Designing a minibinder for an ancillary SecYEG translocon subunit

The target is an ancillary subunit of the SecYEG translocon from Gammaproteobacteria, or possibly one domain of it. Its binding site is almost entirely helical and mixes hydrophobic side chains with charged ones.

Target sequence: MADKDIPAQIHFAEDEDIEKLKHWWKRNGTGIIAGLVIGVTAVAGINGWRVYSEHQAEKASALYRQMMGAAQANQSTAATTTATELLDKHGSSGYADIALLMLSRLAVERGNTSEAQDYLRRIVGDSKDPALRHTARLRLGLLALETGDLAAIEQLAAADSASAFVSQYQELLGDSYASKQRWDEAEAAYDRALAELPGNSLSTRLLTAKRNMTRKSARVQ

Starting binder, 64 residues: MLLKMIEELKKENDDDDDDDDDLDEVVELLIEVYEAGANDPDSVFSGRNLVPLFRLYKSRRKEQ

Co-folded model of the target and the binder:
């Protein structure tokens, strides 16, 4: 091909290529721009949410460490203030349940059983962790035992009866029956609790002691 | 709470002069739970789990 004869063909071919590009753009350009805008907006939104979420998680973690530090130093007022702030400002964080447990413990230490129960009920209602819900239920049961509320304890024990917590619920029932001098029912509950425990644990020794003393009390009656 | 229960049981043992195997078992268990819970932030609830054992022991003593 001679370059001298091709300038018109090259120019004509370049004009044809430009015209194909213009047609292609007219046909597809709106879709490409829309796709780019959507893609950039999605990336910006995801990154913005990630930065916001990471910053909130850092704040929640800092409050958690401050709460635990105050608790370890036996600074009950500081621990309460920090736990309340963690719950109020970061109630959806993974530390919210721990703040509720701390607040319930501190309320029991002040002798405010009703306040402690309210915190524990929030864990039962709101926690996504089944183990924490069971822990809160068992603590509610311990507080209900002080008032002799067997019906409340029976309702707590009926929840999730297939769990690894059956032994602890049965112990709580046994304690409640014993407090009402219903010795046969107490012993049966303690026997059910013992059936689920290893033979030499501290929990097994404690339950064995409770069951044996229940048997001695039943024999007198 | 646990320390108070341990002290009460020791005071009762001194007063009675009895070799009570059940008392020794209860005191040992209370001390073991107290020592296990010394660094437990939830020790106030762990101690409450031992109150029924303490009451069962006191109920047995009442029968005597």
């Amino acid at each position: 091909m001679a370059d001298k004869d091709i300038p018109a063909q090259i120019h004509f071919a370049e004009d044809e290529d430009i015209e194909k590009l213009k047609h292609w753009w007219k046909r597809n350009g709106t879709g490409i721009i829309a796709g780019l805008v959507i893609g950039v907006t999605a990336v910006a939104g995801i990154n913005g949410w990630r930065v916001y979420s990471e910053h909130q998680a850092e704040k929640a973690s800092a409050l958690y460490r401050q709460m635990m530090g105050a608790a370890q130093a036996n600074q009950s007022t500081a621990a309460t203030t920090t736990a309340t702030e963690l719950l109020d400002k970061h109630g959806s964080s993974g530390y919210a349940d721990i703040a509720l447990l701390m607040l319930s413990r501190l309320a029991v230490e002040r002798g405010n059983t009703s306040e402690a129960q309210d915190y524990l009920r929030r864990i039962v209602g709101d926690s996504k962790d089944p183990a924490l819900r069971h822990t809160a239920r068992l603590r509610l049961g311990l507080l209900a035992l002080e008032t002799g509320d067997l019906a409340a304890i029976e309702q707590l024990a009926a929840a999730d009866s297939a769990s690894a917590f059956v032994s602890q619920y049965q112990e709580l029932l046994g304690d409640s029956y014993a407090s009402k001098q219903r010795w046969d029912e107490a012993e049966a509950a303690y026997d059910r609790a013992l059936a689920e425990l290893p033979g030499n644990s501290l929990s097994t020794r404690l339950l064995t002691a409770k069951r044996n003393m229940t048997r001695k009390s039943a024999r007198v009656q | 709470m646990l320390l108070k229960m341990i002290e009460e049981l020791k005071k009762e043992n001194d007063d009675d002069d009895d070799d009570d195997d059940d008392l020794d078992e209860v005191v040992e268990l209370l001390i073991e739970v107290y020592e296990a819970g010394a660094n437990d932030p939830d020790s106030v609830f762990s101690g409450r789990n031992l109150v029924p054992l303490f009451r069962l022991y006191k109920s047995r003593r009442k029968e005597q």

Every structure and outcome here is computed rather than measured, so each verdict on binding is a prediction drawn from a modeled interface. The binder meets the target through its second and third helices and the loop between them. Changes are always in the binder, and residues numbered above 64 belong to the target. Each variant is built on and compared with the current lead, the best design so far.

Q: Binder Pro41, in the loop, makes a backbone hydrogen bond to target Arg105, while Arg60, in helix 3, rests against target Lys216. What do P41Y and R60W do together?

A: The pair is predicted to be harmless but no improvement, and is not kept. Tyr41 trades the hydrogen bond for contact with Met68, and Trp60 touches Met213 as well as Lys216. Binder Asp42 and Leu56 lose some packing, so gains and losses may cancel.

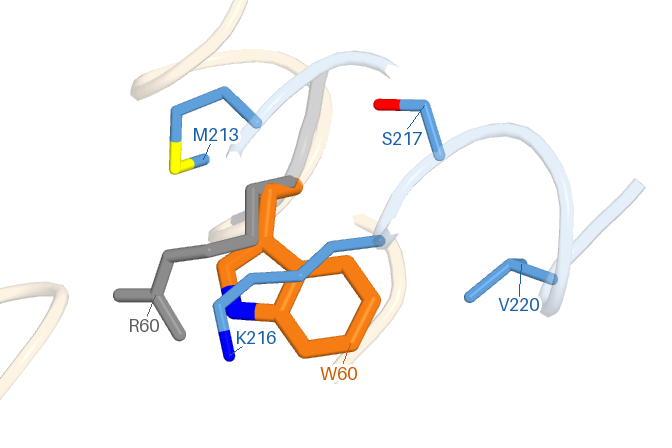
R60W, with the old side chain gray, the new one orange, and target Met213, Lys216, Ser217 and Val220 blue. In every panel, a dashed line is a polar contact in that particular model; a bond that most other predictions lack is treated as absent in the text.

Q: Near the end of helix 3, binder Glu63 touches target Val220. How does E63S fare?

A: The prediction is neutral, and Glu63 stays. Serine still reaches Val220, suggesting that this contact needs neither length nor charge.

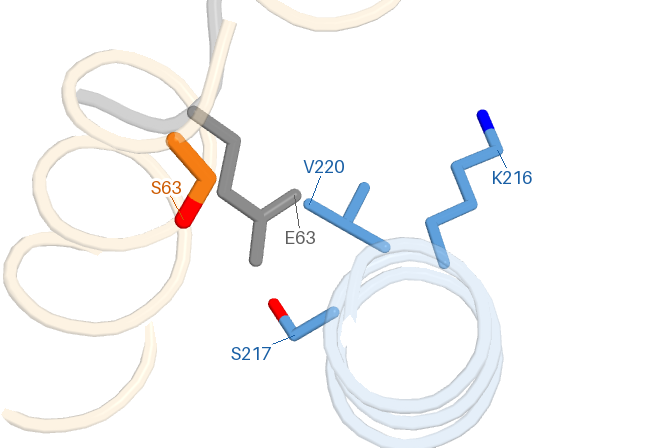
E63S beside target Lys216, Ser217 and Val220.

Q: Binder Phe45, in helix 3, sits among target Arg105, Val108, Arg139, Leu142 and Leu143. What if F45V is combined with P41G, at the loop's hydrogen bond to Arg105?

A: This variant is predicted to be harmful and is dropped. It cannot be placed reliably on the target, so its contacts are unknown. Valine may underfill the pocket and glycine may loosen the loop, but their effects cannot be separated.

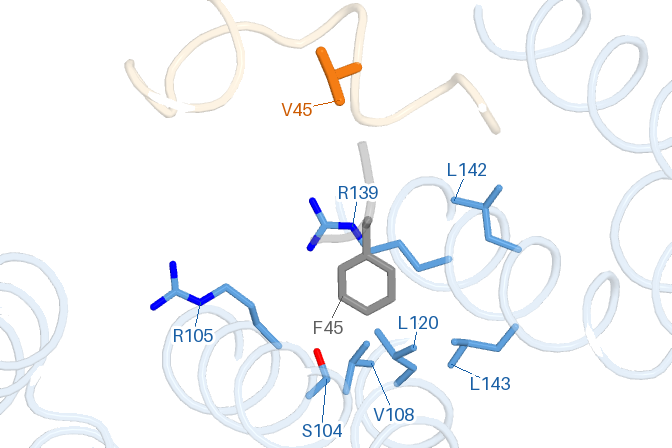
F45V laid onto the earlier design's pose, among target Arg105, Val108, Arg139, Leu142 and Leu143.

Q: In helix 3, binder Leu50 touches target Leu206, and Leu53 lies against Leu206, Ala209, Lys210 and Met213. What follows from L50I with L53E?

A: A harmful effect is predicted, so both leucines stay. No dependable bound arrangement emerges. Isoleucine preserves hydrophobic character, making the new charge the likelier cause, though this pair cannot establish that.

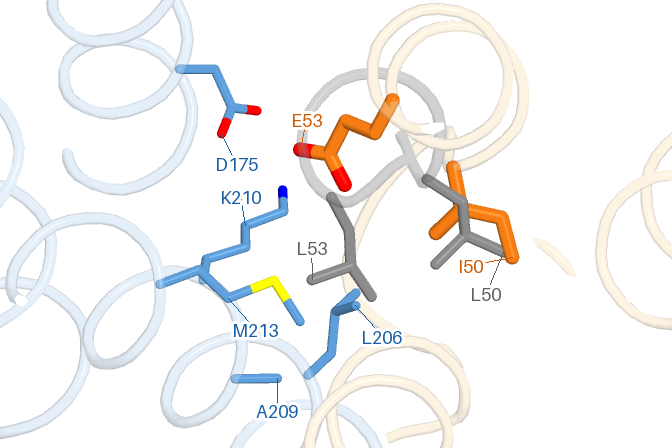
L50I and L53E overlaid on the earlier pose, near target Leu206, Ala209, Lys210 and Met213.

Q: What does L53E do alone, facing that same stretch from target Leu206 to Met213?

A: It too is predicted to be harmful and is rejected. The binder's placement is again uncertain. A carboxylate probably pays heavily for shedding water against this largely nonpolar surface.

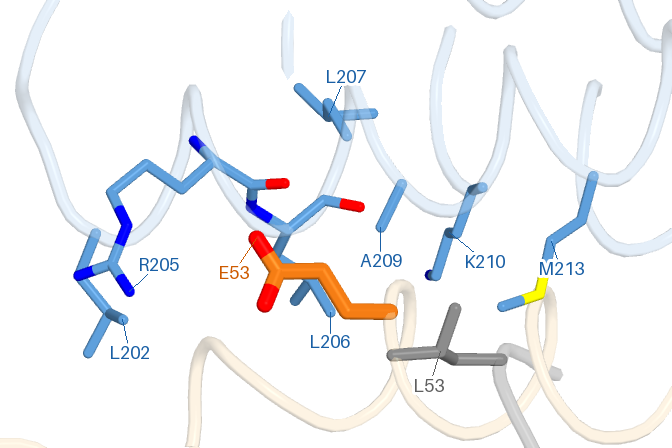
L53E superimposed on the earlier pose, with target Leu206, Ala209, Lys210 and Met213.

Q: Binder Phe45 occupies the pocket around target Val108 and Leu143, and Asn49, a turn along, has a backbone hydrogen bond to target Lys210. What comes of F45W plus N49R?

A: Together they are predicted to be very helpful, and this becomes the current lead. Trp45 nestles against Val108, Arg139, Leu142 and Leu143, leaving Arg105. Arg49 keeps the backbone bond and adds a salt bridge to Glu171, a hydrogen bond to Ser203 and contact with Leu206. Both a fuller pocket and the new polar links could contribute.

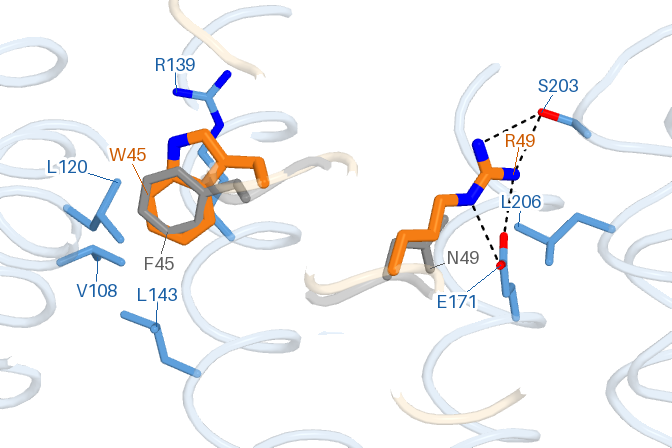
F45W and N49R with target Val108, Arg139, Leu143, Glu171, Ser203 and Leu206.

Q: Binder Arg49 now engages target Glu171, Ser203, Leu206 and Lys210. What is the effect of R49V?

A: The change is predicted to be harmful, so arginine remains. Valine only grazes Leu142, Leu206 and Lys210, and the salt bridge and hydrogen bonds disappear. Arginine's reach and charge therefore seem to matter in their own right.

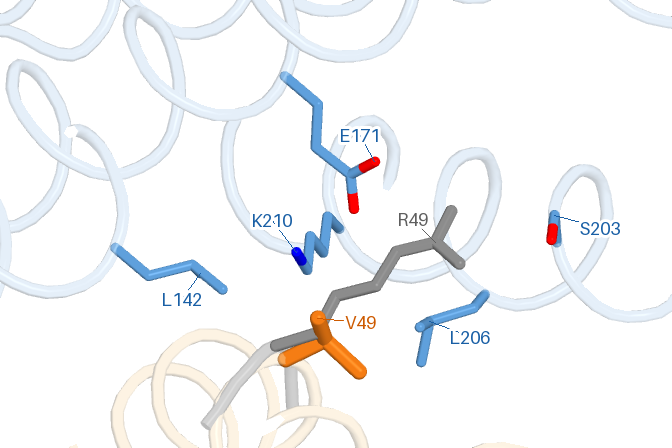
R49V amid target Leu142, Glu171, Ser203, Leu206 and Lys210.

Q: Binder Arg60 lies against target Lys216, with their positive charges close. How does R60Y compare?

A: Tyrosine is predicted to be helpful and joins the current lead. It spans Met213, Lys216 and Val220, although binder Val26 and Leu53 lose contact with Met213. Relief of repulsion and broader packing probably combine. The earlier tryptophan also removed the charge, but missed Val220 and came with another change.

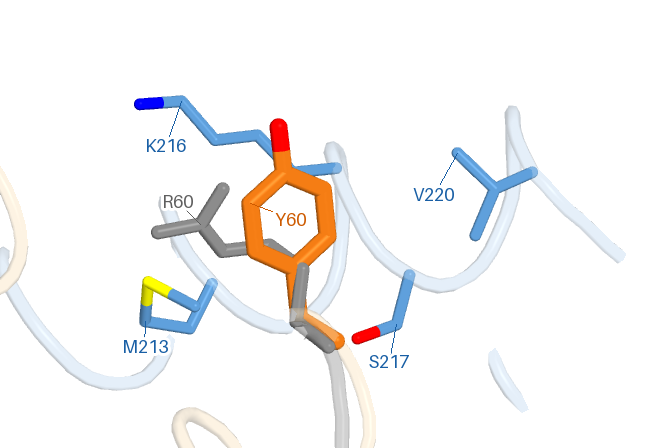
R60Y next to target Met213, Lys216, Ser217 and Val220.

Q: Binder Leu29, in helix 2, leans on target Arg205, and Pro41 now just brushes target Arg105. What happens with L29V and P41L?

A: The combination is predicted to be harmful and is discarded. Val29 contacts Leu206 and Ala209 instead of Arg205, while Leu41 only skims Met68 and Arg105. Lost packing against Arg205 or the loss of proline's rigidity could be responsible.

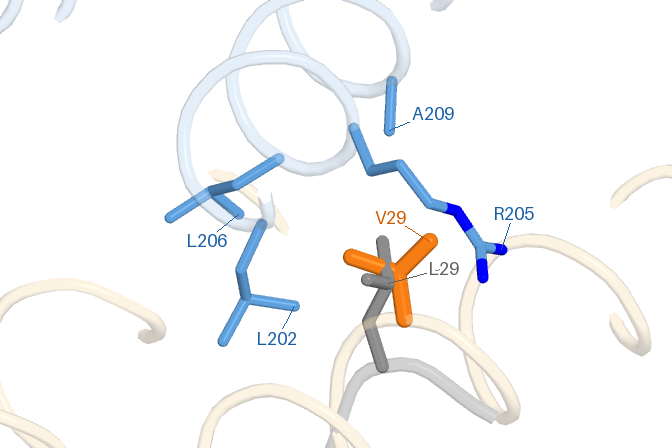
L29V facing target Leu202, Arg205, Leu206 and Ala209.

Q: Binder Asp22, in helix 2, touches target Met213 and forms a salt bridge with Lys216, while Trp45 sits in the pocket by target Leu142 and Leu143. What about D22W with W45Y?

A: These changes are predicted to be harmless, without enough benefit to be kept. Trp22 touches the same partners but cannot form the salt bridge. Tyr45 hydrogen bonds to Ser104 and contacts Arg105, Val108, Leu120, Arg139 and Leu143. The pocket appears to accept different aromatic rings, though one change could mask the other.

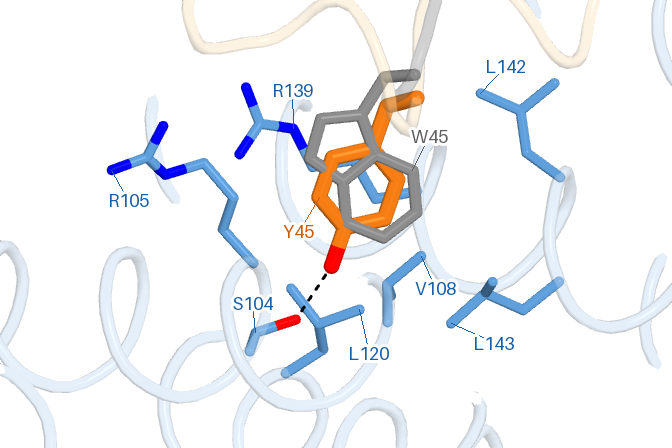
W45Y surrounded by target Ser104, Arg105, Val108, Leu120, Arg139 and Leu143.

Q: Binder Pro52, in helix 3, rests on target Asp175, and Tyr60 covers target Met213, Lys216 and Val220. Where do P52N and Y60L leave the design?

A: They are predicted to be very harmful, and neither is retained. Asn52 contacts Leu145 and hydrogen bonds to Glu146, while Leu60 meets Trp183 and Met213 but leaves Lys216 and Val220. Binder Trp45 and Arg49 also lose some packing, so helix 3 may sit less well overall.

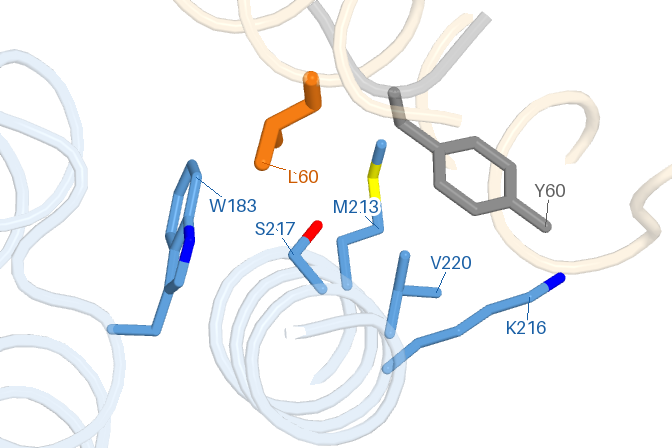
Y60L near target Trp183, Met213, Lys216 and Val220.

Q: Binder Leu53 currently fits against target Leu206, Ala209 and Lys210. How does the design respond to L53F?

A: The predicted effect is strongly harmful, and leucine stays. Phe53 gains Met213 but loses Ala209, while binder Asp22 loses packing against Met213 and Lys216, and Trp45 against Leu142. The ring is probably too bulky here and disturbs the surrounding fit.

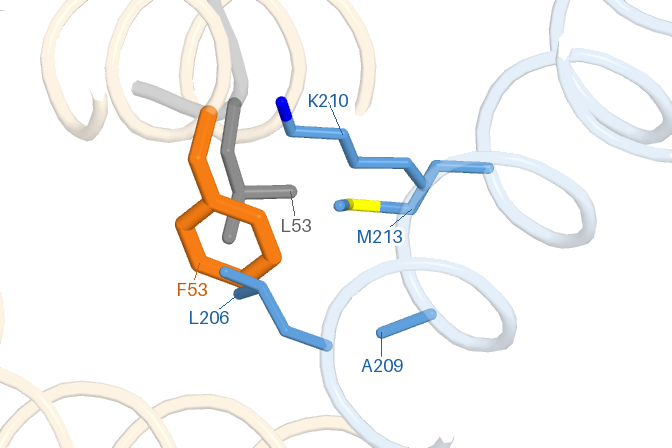
L53F against target Leu206, Ala209, Lys210 and Met213.

Q: Binder Val33, in helix 2, makes glancing contact with target Leu202, and Arg48, in helix 3, forms a salt bridge with target Glu146. What results from V33F and R48K?

A: The pair is predicted to be helpful, and both enter the current lead. Phe33 settles against Leu202 and Leu206, while Lys48 keeps the salt bridge and adds contact with Leu142. Better coverage of these leucines is a plausible reason, but neither change can be credited alone.

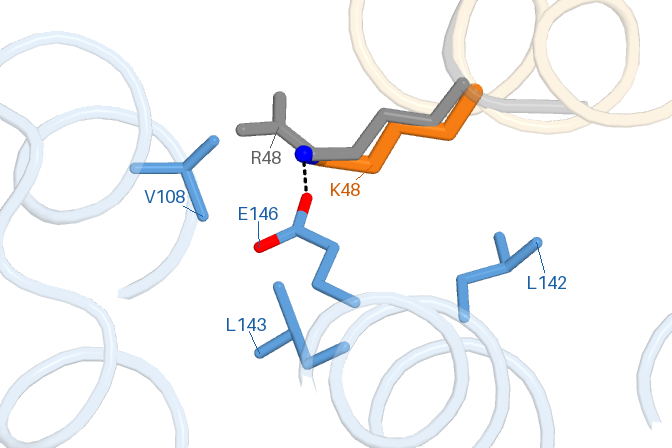
R48K with target Val108, Leu142, Leu143 and Glu146.

Q: Binder Glu28, in helix 2, scarcely reaches target Arg205, and Pro52 still meets target Asp175. How do E28S and P52Y turn out?

A: They are predicted to be harmful and are left behind. Ser28 hydrogen bonds to Arg205, and Tyr52 bonds to the backbone of Leu145 while touching Asp175. These contacts do not explain the setback. Both variants that replace Pro52 fare worse, hinting that proline's effect on helix shape matters, but each carries a second change.

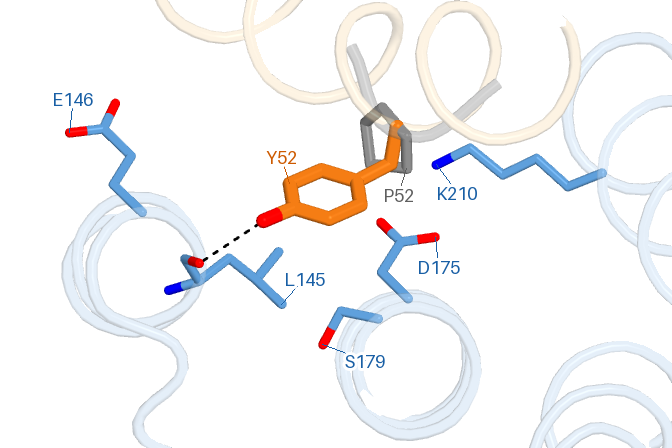
P52Y beside target Leu145, Glu146 and Asp175.

Q: In helix 3, binder Tyr57 lies on target Met213 and Glu63 on target Val220. What do Y57R and E63F bring?

A: Little difference is predicted, so the current lead stands. Arg57 has only faint contact with Met213, while Phe63 reaches both Val220 and Gln221. The loss at one position may offset the gain at the other.

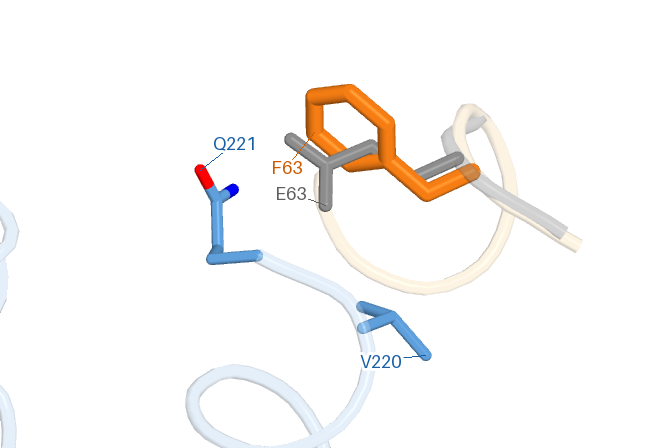
E63F alongside target Val220 and Gln221.

Q: Binder Asn39, in the loop, has no consistent partner on the target. What does N39D do?

A: It is predicted to be harmless, with no real gain, and is not adopted. Aspartate finds no lasting partner either, which probably explains why its charge matters little.

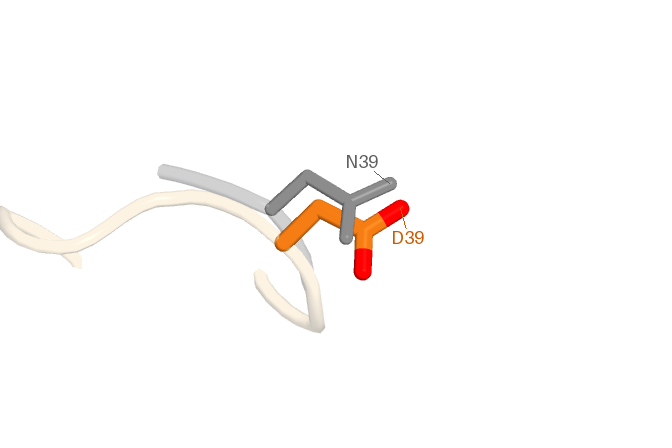
N39D, with no target residue near enough to be drawn.

Q: Binder Glu28 is in marginal contact with target Arg205, and Tyr57 rests on target Met213. How does a variant with E28D and Y57W compare?

A: It comes out about level in the prediction and is set aside. Asp28 remains at the fringe of Arg205, and Trp57 only brushes Met213. The larger ring apparently finds no extra surface to cover.

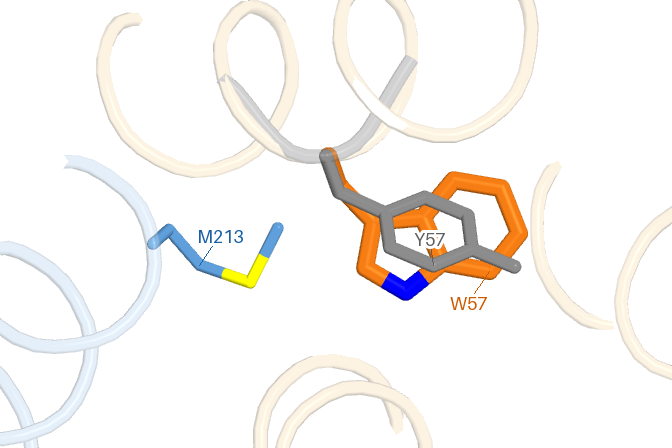
Y57W next to target Met213.

Q: Binder Glu25, in helix 2, contacts target Ala209. What is the consequence of E25T?

A: Threonine is predicted to be harmless but offers no advantage, so Glu25 stays. Its contact with Ala209 is slight, suggesting that close packing here contributes little.

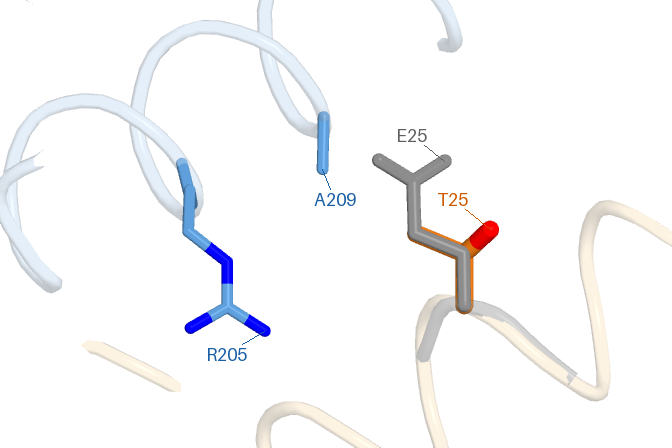
E25T near target Arg205 and Ala209.

The best design overall carries V33F, F45W, R48K, N49R and R60Y. It is predicted to bind far better than the starting binder, and its interface is modeled with confidence.

Final sequence: MLLKMIEELKKENDDDDDDDDDLDEVVELLIEFYEAGANDPDSVWSGKRLVPLFRLYKSYRKEQ

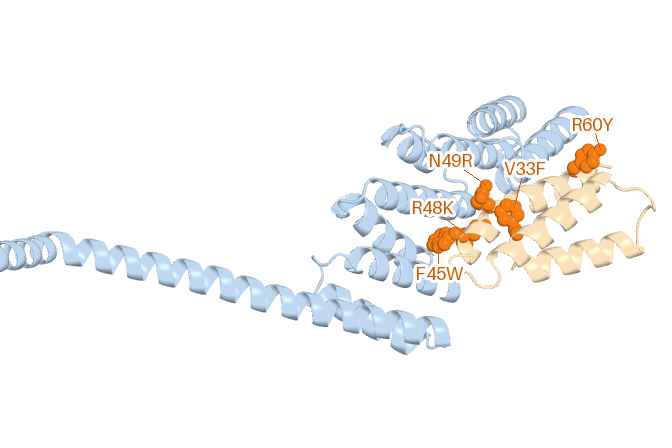
The whole final complex, with the target pale blue, the binder pale orange and the side chains that differ from the start as orange spheres.

The predictions favor a binder whose third helix carries most of the interface. Position 45 suits a large aromatic ring among target Val108, Arg139, Leu142 and Leu143. Position 49 favors arginine, which reaches target Glu171 and Ser203. Position 53 favors leucine against target Leu206, Ala209 and Lys210, and position 60 favors tyrosine across target Met213, Lys216 and Val220. Binder Phe33 over target Leu202 and Leu206, and binder Lys48 beside target Glu146, are supported as a pair.

The clearest things to avoid are glutamate or a bulky ring at position 53 and a short hydrophobic side chain at 49. Evidence from paired changes also cautions against valine at 29 or 45, leucine at 60 and replacing Pro52. Binder positions 25, 39, 57 and 63 appear tolerant of the changes tried. Across the site, the predictions favor side chains matched to the local space and charge, and a new contact alone is no assurance of improvement.